The target was a nuclear transport factor 2 family protein.

Target sequence: MSAAPGRSQASSHRSPQGEGIPTTAAPDFSGVTAVLGDYFAGLRHSDTARLKRAFHPEAHYFCATDGTLLHLDMARYFPVVEQRPSPASQGHPPTDRILAIEFAGPVTAFAKLECSIPPKFFTDFLVLLKLDGRWQIVSKVFHYETRQE

Starting minibinder sequence: MKTKQFKITDKNGEEYYLVVVYNPETGRVQLFLVAKEGSLLAHIDDDIDEFEEEIEEILKKVL

This is the structural model for those sequences.
Amino acid sequence: MSAAPGRSQASSHRSPQGEGIPTTAAPDFSGVTAVLGDYFAGLRHSDTARLKRAFHPEAHYFCATDGTLLHLDMARYFPVVEQRPSPASQGHPPTDRILAIEFAGPVTAFAKLECSIPPKFFTDFLVLLKLDGRWQIVSKVFHYETRQE
Amino acid sequence: MKTKQFKITDKNGEEYYLVVVYNPETGRVQLFLVAKEGSLLAHIDDDIDEFEEEIEEILKKVL
């Protein structure tokens, strides 16, 4: 009879999602800016693979610049990006800027940005959450101005 | 995009983060001064060539 007790491997089935990062942890700026980098490059190159990394699948997109609510989920938003010629392919210079990054605790962030898909120039308000160690945009709300060249 | 983050304590013991973001697509460097709780911003945005010396000067002043 073998008496080899099965131990040294603690089986854990816990899901610690509610226990998160302590409120006093340093803000994760590099995690947020990595997502913003994918966002900017995704728009500049019409690269929906990068945008899918940046956005949560349940994210929503809102604008009221023309006086009516424009609201898209990701299934409707990504084809719009994919179907247009990219600003980079049209020779437009990059205009991406981060105007603000703010945190509410370790897993909630806001970013104010500028970018463009000429002739439209955007000011974006993005809300981001960190879920399962990963930052993702959950809301994009923006205003645009159309400029003549 | 490349980001570096520095925790800064002033002479009164108040904590801040100095955040440097470089965007190689635009050639711009952005510098954010952010409160410990994640709000409050001072913001500088300039070409990388101008910014290296300014970053050193700012770090010397806050440290």

All structures and effects on binding described here are a model's predictions, not measurements.

The Gln5→Met variant of the binder was predicted to lose affinity. On the first strand, Gln5 had hydrogen-bonded to the target backbone at Pro27 and Phe29 while resting against Phe29. With methionine, the model could not place the binder reliably. Methionine has a similar reach but no amide, so the lost hydrogen bonds were the likely cause.

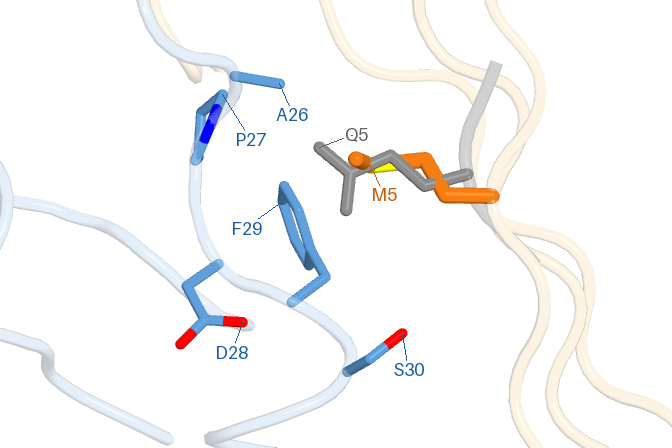
Gln5→Met near target Pro27 and Phe29, with the old side chain in gray, the new one in orange and target residues in blue. In every panel, a dashed line is a polar contact in that particular model; the text counts only contacts that most of the models share.

In terms of predicted binding, Gln5→Ala with Val19→Ile was a step backward from the incumbent, still the starting design. Both original residues had touched target Phe29, Val19 from the second strand, and the variant had no dependable bound structure. Alanine cannot supply the glutamine's hydrogen bonds either, although the bulkier isoleucine may also have contributed.

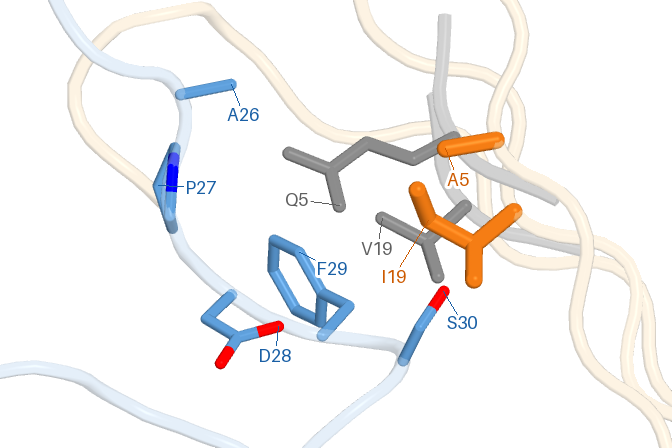
Gln5→Ala and Val19→Ile beside target Pro27 and Phe29.

A design combining Met1→Leu, Gln30→Lys and Glu37→Gln was predicted to bind more loosely than the incumbent. Met1 had lain against target Gly37, Phe40 and Ile98. Gln30, on the third strand, had contacted Ile98 and hydrogen-bonded to its backbone, whereas the loop residue Glu37 only grazed target Phe103. No reliable complex emerged, and the loss could not be assigned to any one replacement.

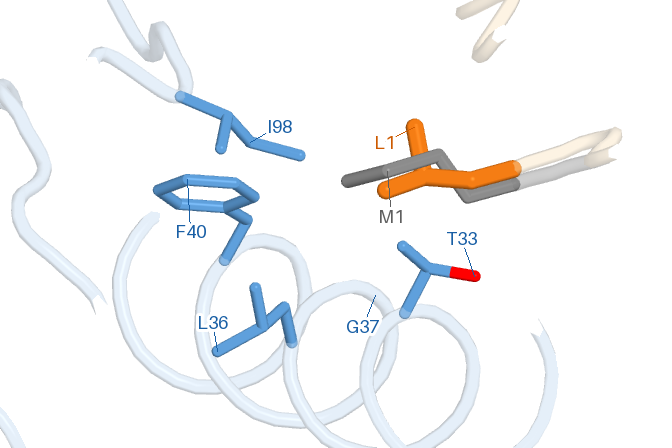
Met1→Leu among target Thr33, Leu36, Gly37, Phe40 and Ile98.

The computed outcome for Glu37→Ser was essentially a tie with the incumbent. Serine brushed target Phe103 as lightly as glutamate had, suggesting that neither the charge nor the length of this side chain mattered much. The replacement was not retained.

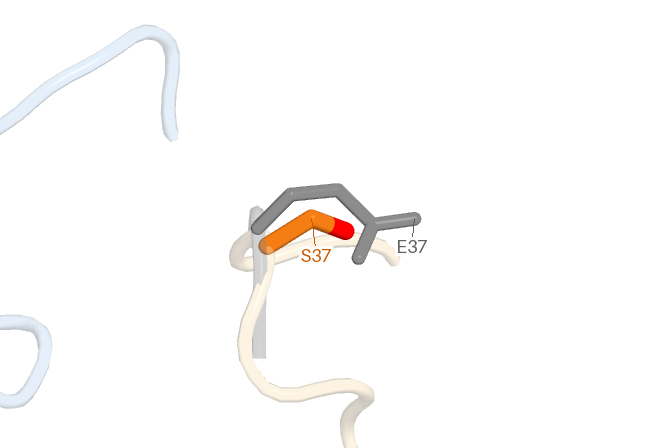
Glu37→Ser, with no target residue near enough to be drawn.

With Met1→Phe, Phe32→Leu and Asp45→Leu, the binder was expected to roughly match the incumbent. Phe1 kept target Gly37 and Phe40 and added Thr33 and Leu36, but left Ile98. Leu32, on the third strand, lay against Ile98 as phenylalanine had, while Leu45 gave up the loop's salt bridge to target Arg97. Binder Tyr17, Val21 and Arg28 also acquired contacts with target Phe29, Ile98 and Pro94, respectively. The added packing may have offset the lost charge pair, and the incumbent stood.

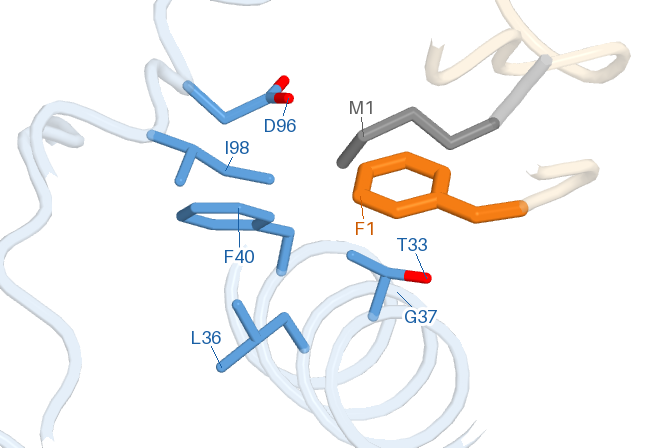
Met1→Phe with target Thr33, Leu36, Gly37, Phe40 and Ile98.

The variant carrying Gln5→Gly and Phe32→Val lost affinity in the prediction. Its position on the target was uncertain. Glycine removed the side chain that had bonded to the target backbone, and valine offered less surface to target Ile98. The result agreed with the earlier losses at position 5, though it did not separate the two replacements.

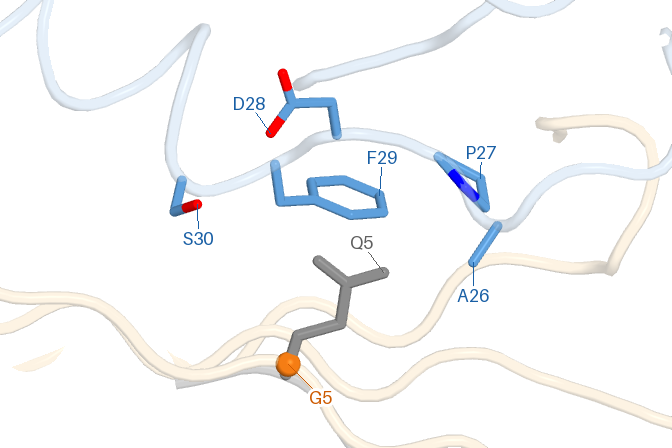
Gln5→Gly near target Pro27 and Phe29, with the variant superimposed on the earlier design's pose.

For modelled binding, Met1→Ser with Glu37→Gln was a setback relative to the incumbent. Again no trustworthy complex was obtained. A small, polar serine would poorly replace methionine against target Phe40 and Ile98, making it the more plausible cause given how little Glu37 touched. However, both unfavorable designs altered at position 1 also contained Glu37→Gln, which could not be excluded.

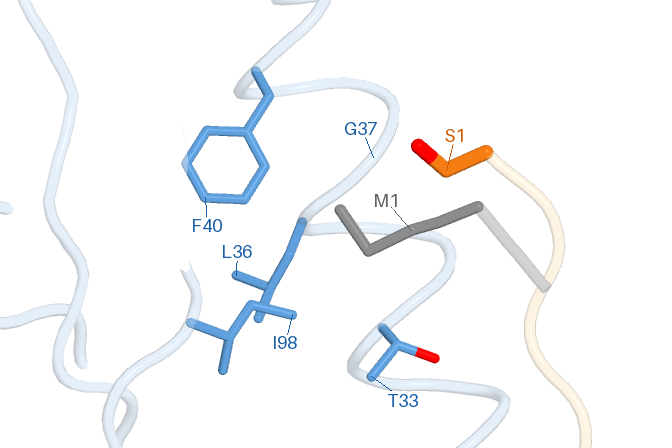
Met1→Ser facing target Gly37, Phe40 and Ile98.

The combination of Thr3→Trp, Tyr17→Leu and His43→Met was predicted to bind less tightly than the incumbent. Thr3, on the first strand, had fitted against target Phe29 and Ser30 and hydrogen-bonded to Thr33. Tyr17, on the second, had covered target Ala26 and Pro27, and His43, on the fourth, had touched Leu99 and bonded to the backbone of Ile98. With all these sites altered, the model found no convincing way to dock the binder.

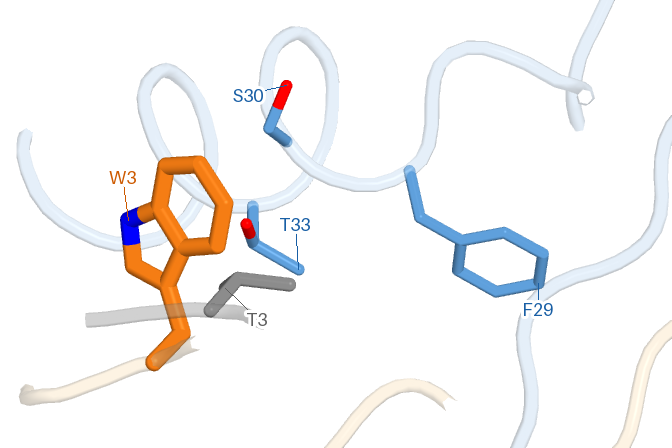
Thr3→Trp beside target Phe29, Ser30 and Thr33.

For Thr3→Trp alone, the computed outcome was a loss against the incumbent. The binder again lacked a reliable placement, so this replacement was sufficient to account for the preceding result. Tryptophan removed the hydroxyl available to target Thr33 and was probably too large for a site so close to the target helix.

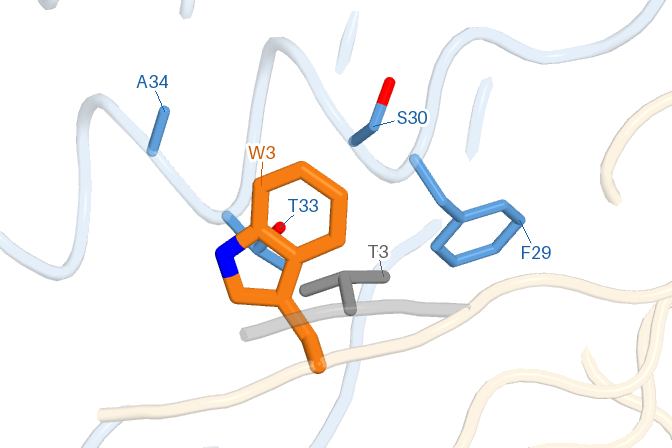
Thr3→Trp with target Phe29, Ser30, Thr33 and Ala34.

With Leu40→His, the binder was expected to outperform the incumbent. Leu40, in the loop before the fourth strand, had made no lasting contact, whereas histidine settled against target Ala100. Binder Arg28 also came to touch target Arg97 and hydrogen-bond to the backbone of Asp96. A flat, polar ring may have suited the exposed target strand better than leucine did. This design became the incumbent.

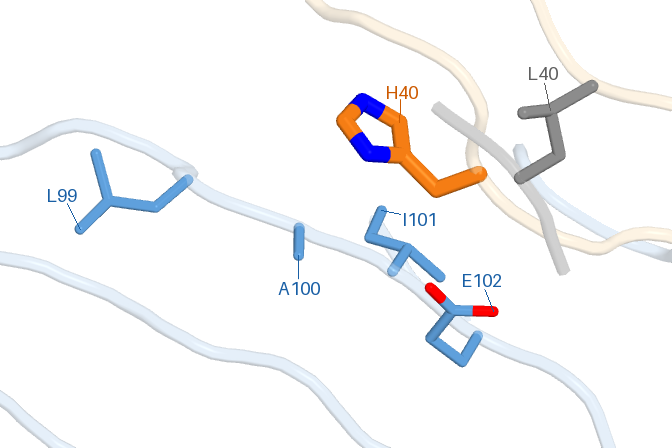
Leu40→His alongside target Leu99, Ala100, Ile101 and Glu102.

The variant with Thr9→Ile and Val34→Ser gained predicted affinity. Position 9, on the first strand, had no persistent target contact in either form, and Ser34, on the third, touched target Phe29 as valine had. A backbone hydrogen bond between binder Gly38 and target Phe103, seen in the starting design, reappeared. Isoleucine may have steadied its strand, or the smaller serine may have let the following loop settle, but neither was tested alone. Both were carried forward.

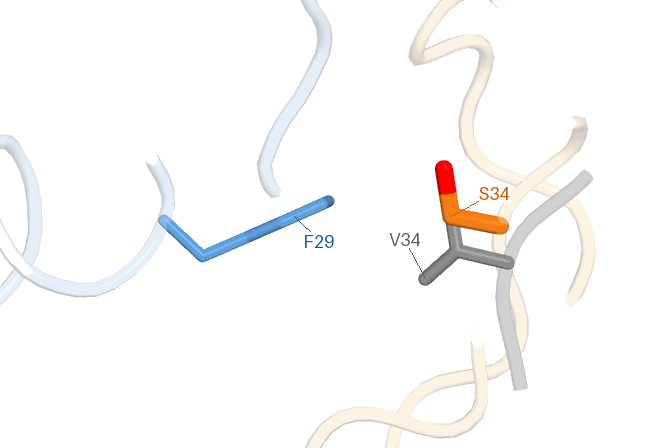
Val34→Ser next to target Phe29.

In predicted binding, Ser34→Asp with Ser39→Tyr fell behind the new incumbent. Asp34 no longer held target Phe29, and Tyr39 lost the serine's faint contact with target Glu102. The surrounding binder loop also let go: Gly38 lost its bond to Phe103, and His40 lost both its contact with Ala100 and a backbone hydrogen bond to Glu102. A new salt bridge from binder Glu25 to target Arg50 did not compensate. A carboxylate beside an aromatic ring, added bulk in the loop, or both could have been responsible.

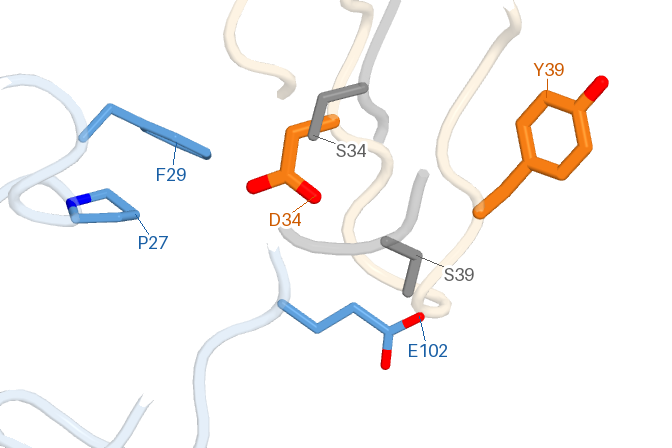
Ser39→Tyr and Ser34→Asp with target Pro27, Phe29 and Glu102.

A design with Glu25→Gln, Val29→Ile and His43→Met was modelled as a likely tighter binder than the incumbent. The loop residue Glu25 had been hydrogen-bonded to target His45, whereas Gln25 lay against Arg44 and Pro94 and bonded to Asp96. A neutral amide can donate a hydrogen bond to an aspartate that would repel glutamate, which offered a plausible, though unisolated, explanation. Position 29, on the third strand, stayed out of contact. Met43 only skimmed target Ile98 and Leu99, giving up the histidine's packing and hydrogen bond, by then both at Leu99.

Elsewhere, binder Asp46 replaced Asp45 as the partner of target Arg97, Arg28 lost its bond to target Asp96, and Gln30 stopped packing against target Ile98. All three replacements were kept.

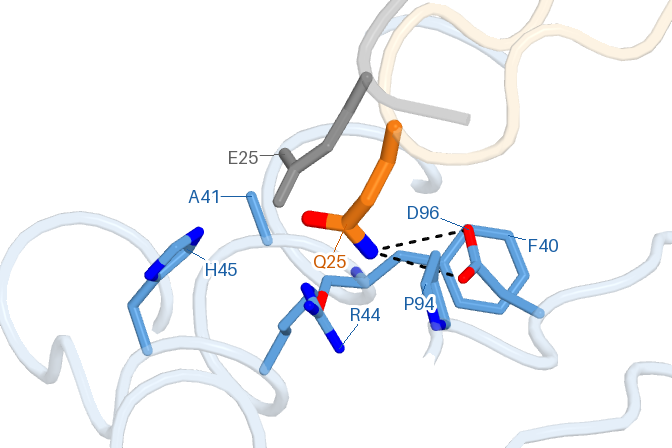
Glu25→Gln among target Arg44, His45, Pro94 and Asp96.

The computed outcome for Gly27→Lys was a gain over that incumbent. Neither residue, at the start of the third strand, held a contact with the target. Nevertheless, binder Gln30 and Met43 regained packing with target Ile98 and Leu99, respectively, and Asp45 recovered its salt bridge to Arg97. The effect was presumably indirect, perhaps because lysine restricts the backbone more than glycine does. The replacement was adopted.

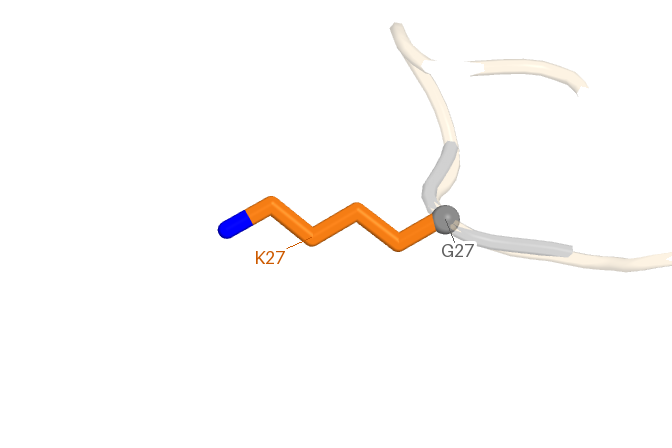
Gly27→Lys, with no target residue within drawing range.

With Lys61→Ile, the binder was expected to bind about as well as the incumbent. The position lay in the binder's second helix and did not engage the target before or after, consistent with the lack of effect. Lysine was retained.

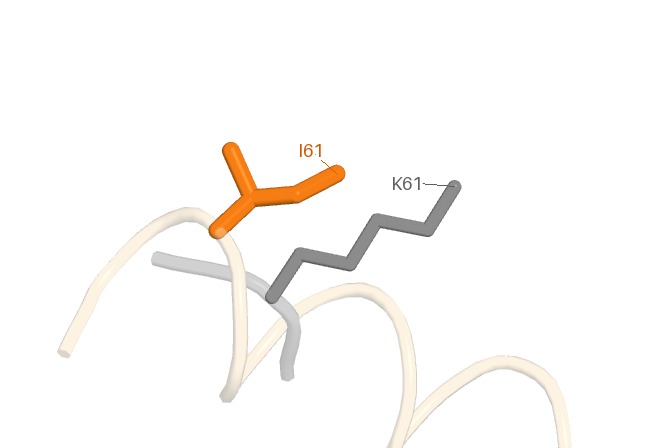
Lys61→Ile, shown without target residues because none lies close by.

The variant combining Ala35→Asp, Asp49→Lys and Lys61→Ile roughly kept its predicted affinity. These positions, on the third strand and the first and second helices, made no sustained target contact in either design. Changing their charges together apparently mattered little, and the incumbent was unchanged.

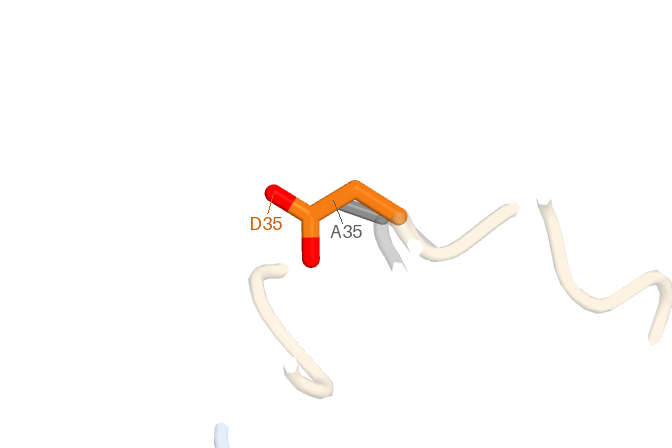
Ala35→Asp, with no target residue close enough to appear.

In terms of modelled binding, Glu37→Tyr with Glu54→Lys was a step down from the incumbent. Glu37 had grazed target Pro27 and Phe103, and tyrosine extended to Ala104 and Gly105 without packing firmly on any of them. Position 54, in the second helix, remained out of contact. The binder shifted on the target, with Gln25 exchanging target Pro94 for Ala41. The large ring may have displaced it, although the charge reversal was not separately tested. Neither replacement was kept.

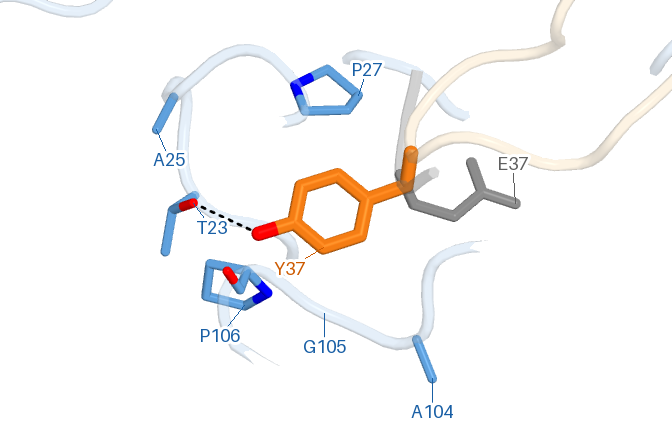
Glu37→Tyr near target Pro27, Ala104 and Gly105, with the old binder superimposed on the new pose.

The best design overall therefore carried Thr9→Ile, Glu25→Gln, Gly27→Lys, Val29→Ile, Val34→Ser, Leu40→His and His43→Met. It was predicted to bind far better than the starting design, with a confidently modelled interface.

Final sequence: MKTKQFKIIDKNGEEYYLVVVYNPQTKRIQLFLSAKEGSHLAMIDDDIDEFEEEIEEILKKVL

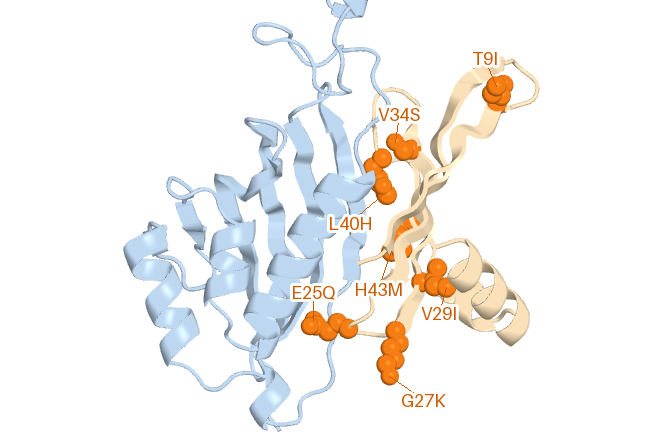
The whole final complex, with the target in pale blue, the binder in pale orange and side chains that differ from the start as orange spheres.

The predictions favored a binder that gripped the region around target Phe29 while following the strand from Arg97 to Phe103. Near Phe29, they called for glutamine at binder position 5 to bond to the target backbone and a compact threonine at position 3 to bond to Thr33. Tyr17, Val19, Val21 and a small, uncharged residue at 34 completed this patch. Around target Phe40 and Ile98, substantial hydrophobic side chains at binder positions 1 and 32 appeared suitable, together with the backbone-binding Gln30.

Along the target strand, the favored arrangement placed binder Met43 on Leu99, His40 on Ala100 and Glu102, the Gly38 backbone against Phe103, and an aspartate opposite Arg97. At the adjoining target loop, it had a neutral amide at binder position 25, which joined Asn23 in bonding to Asp96. Lysine was preferred to glycine at binder position 27, despite making no direct contact.

The predictions argued most clearly against removing Gln5 or putting tryptophan at position 3. With less certainty, since these replacements came in combinations, they disfavored serine at binder position 1, aspartate at 34 and tyrosine at 37 or 39.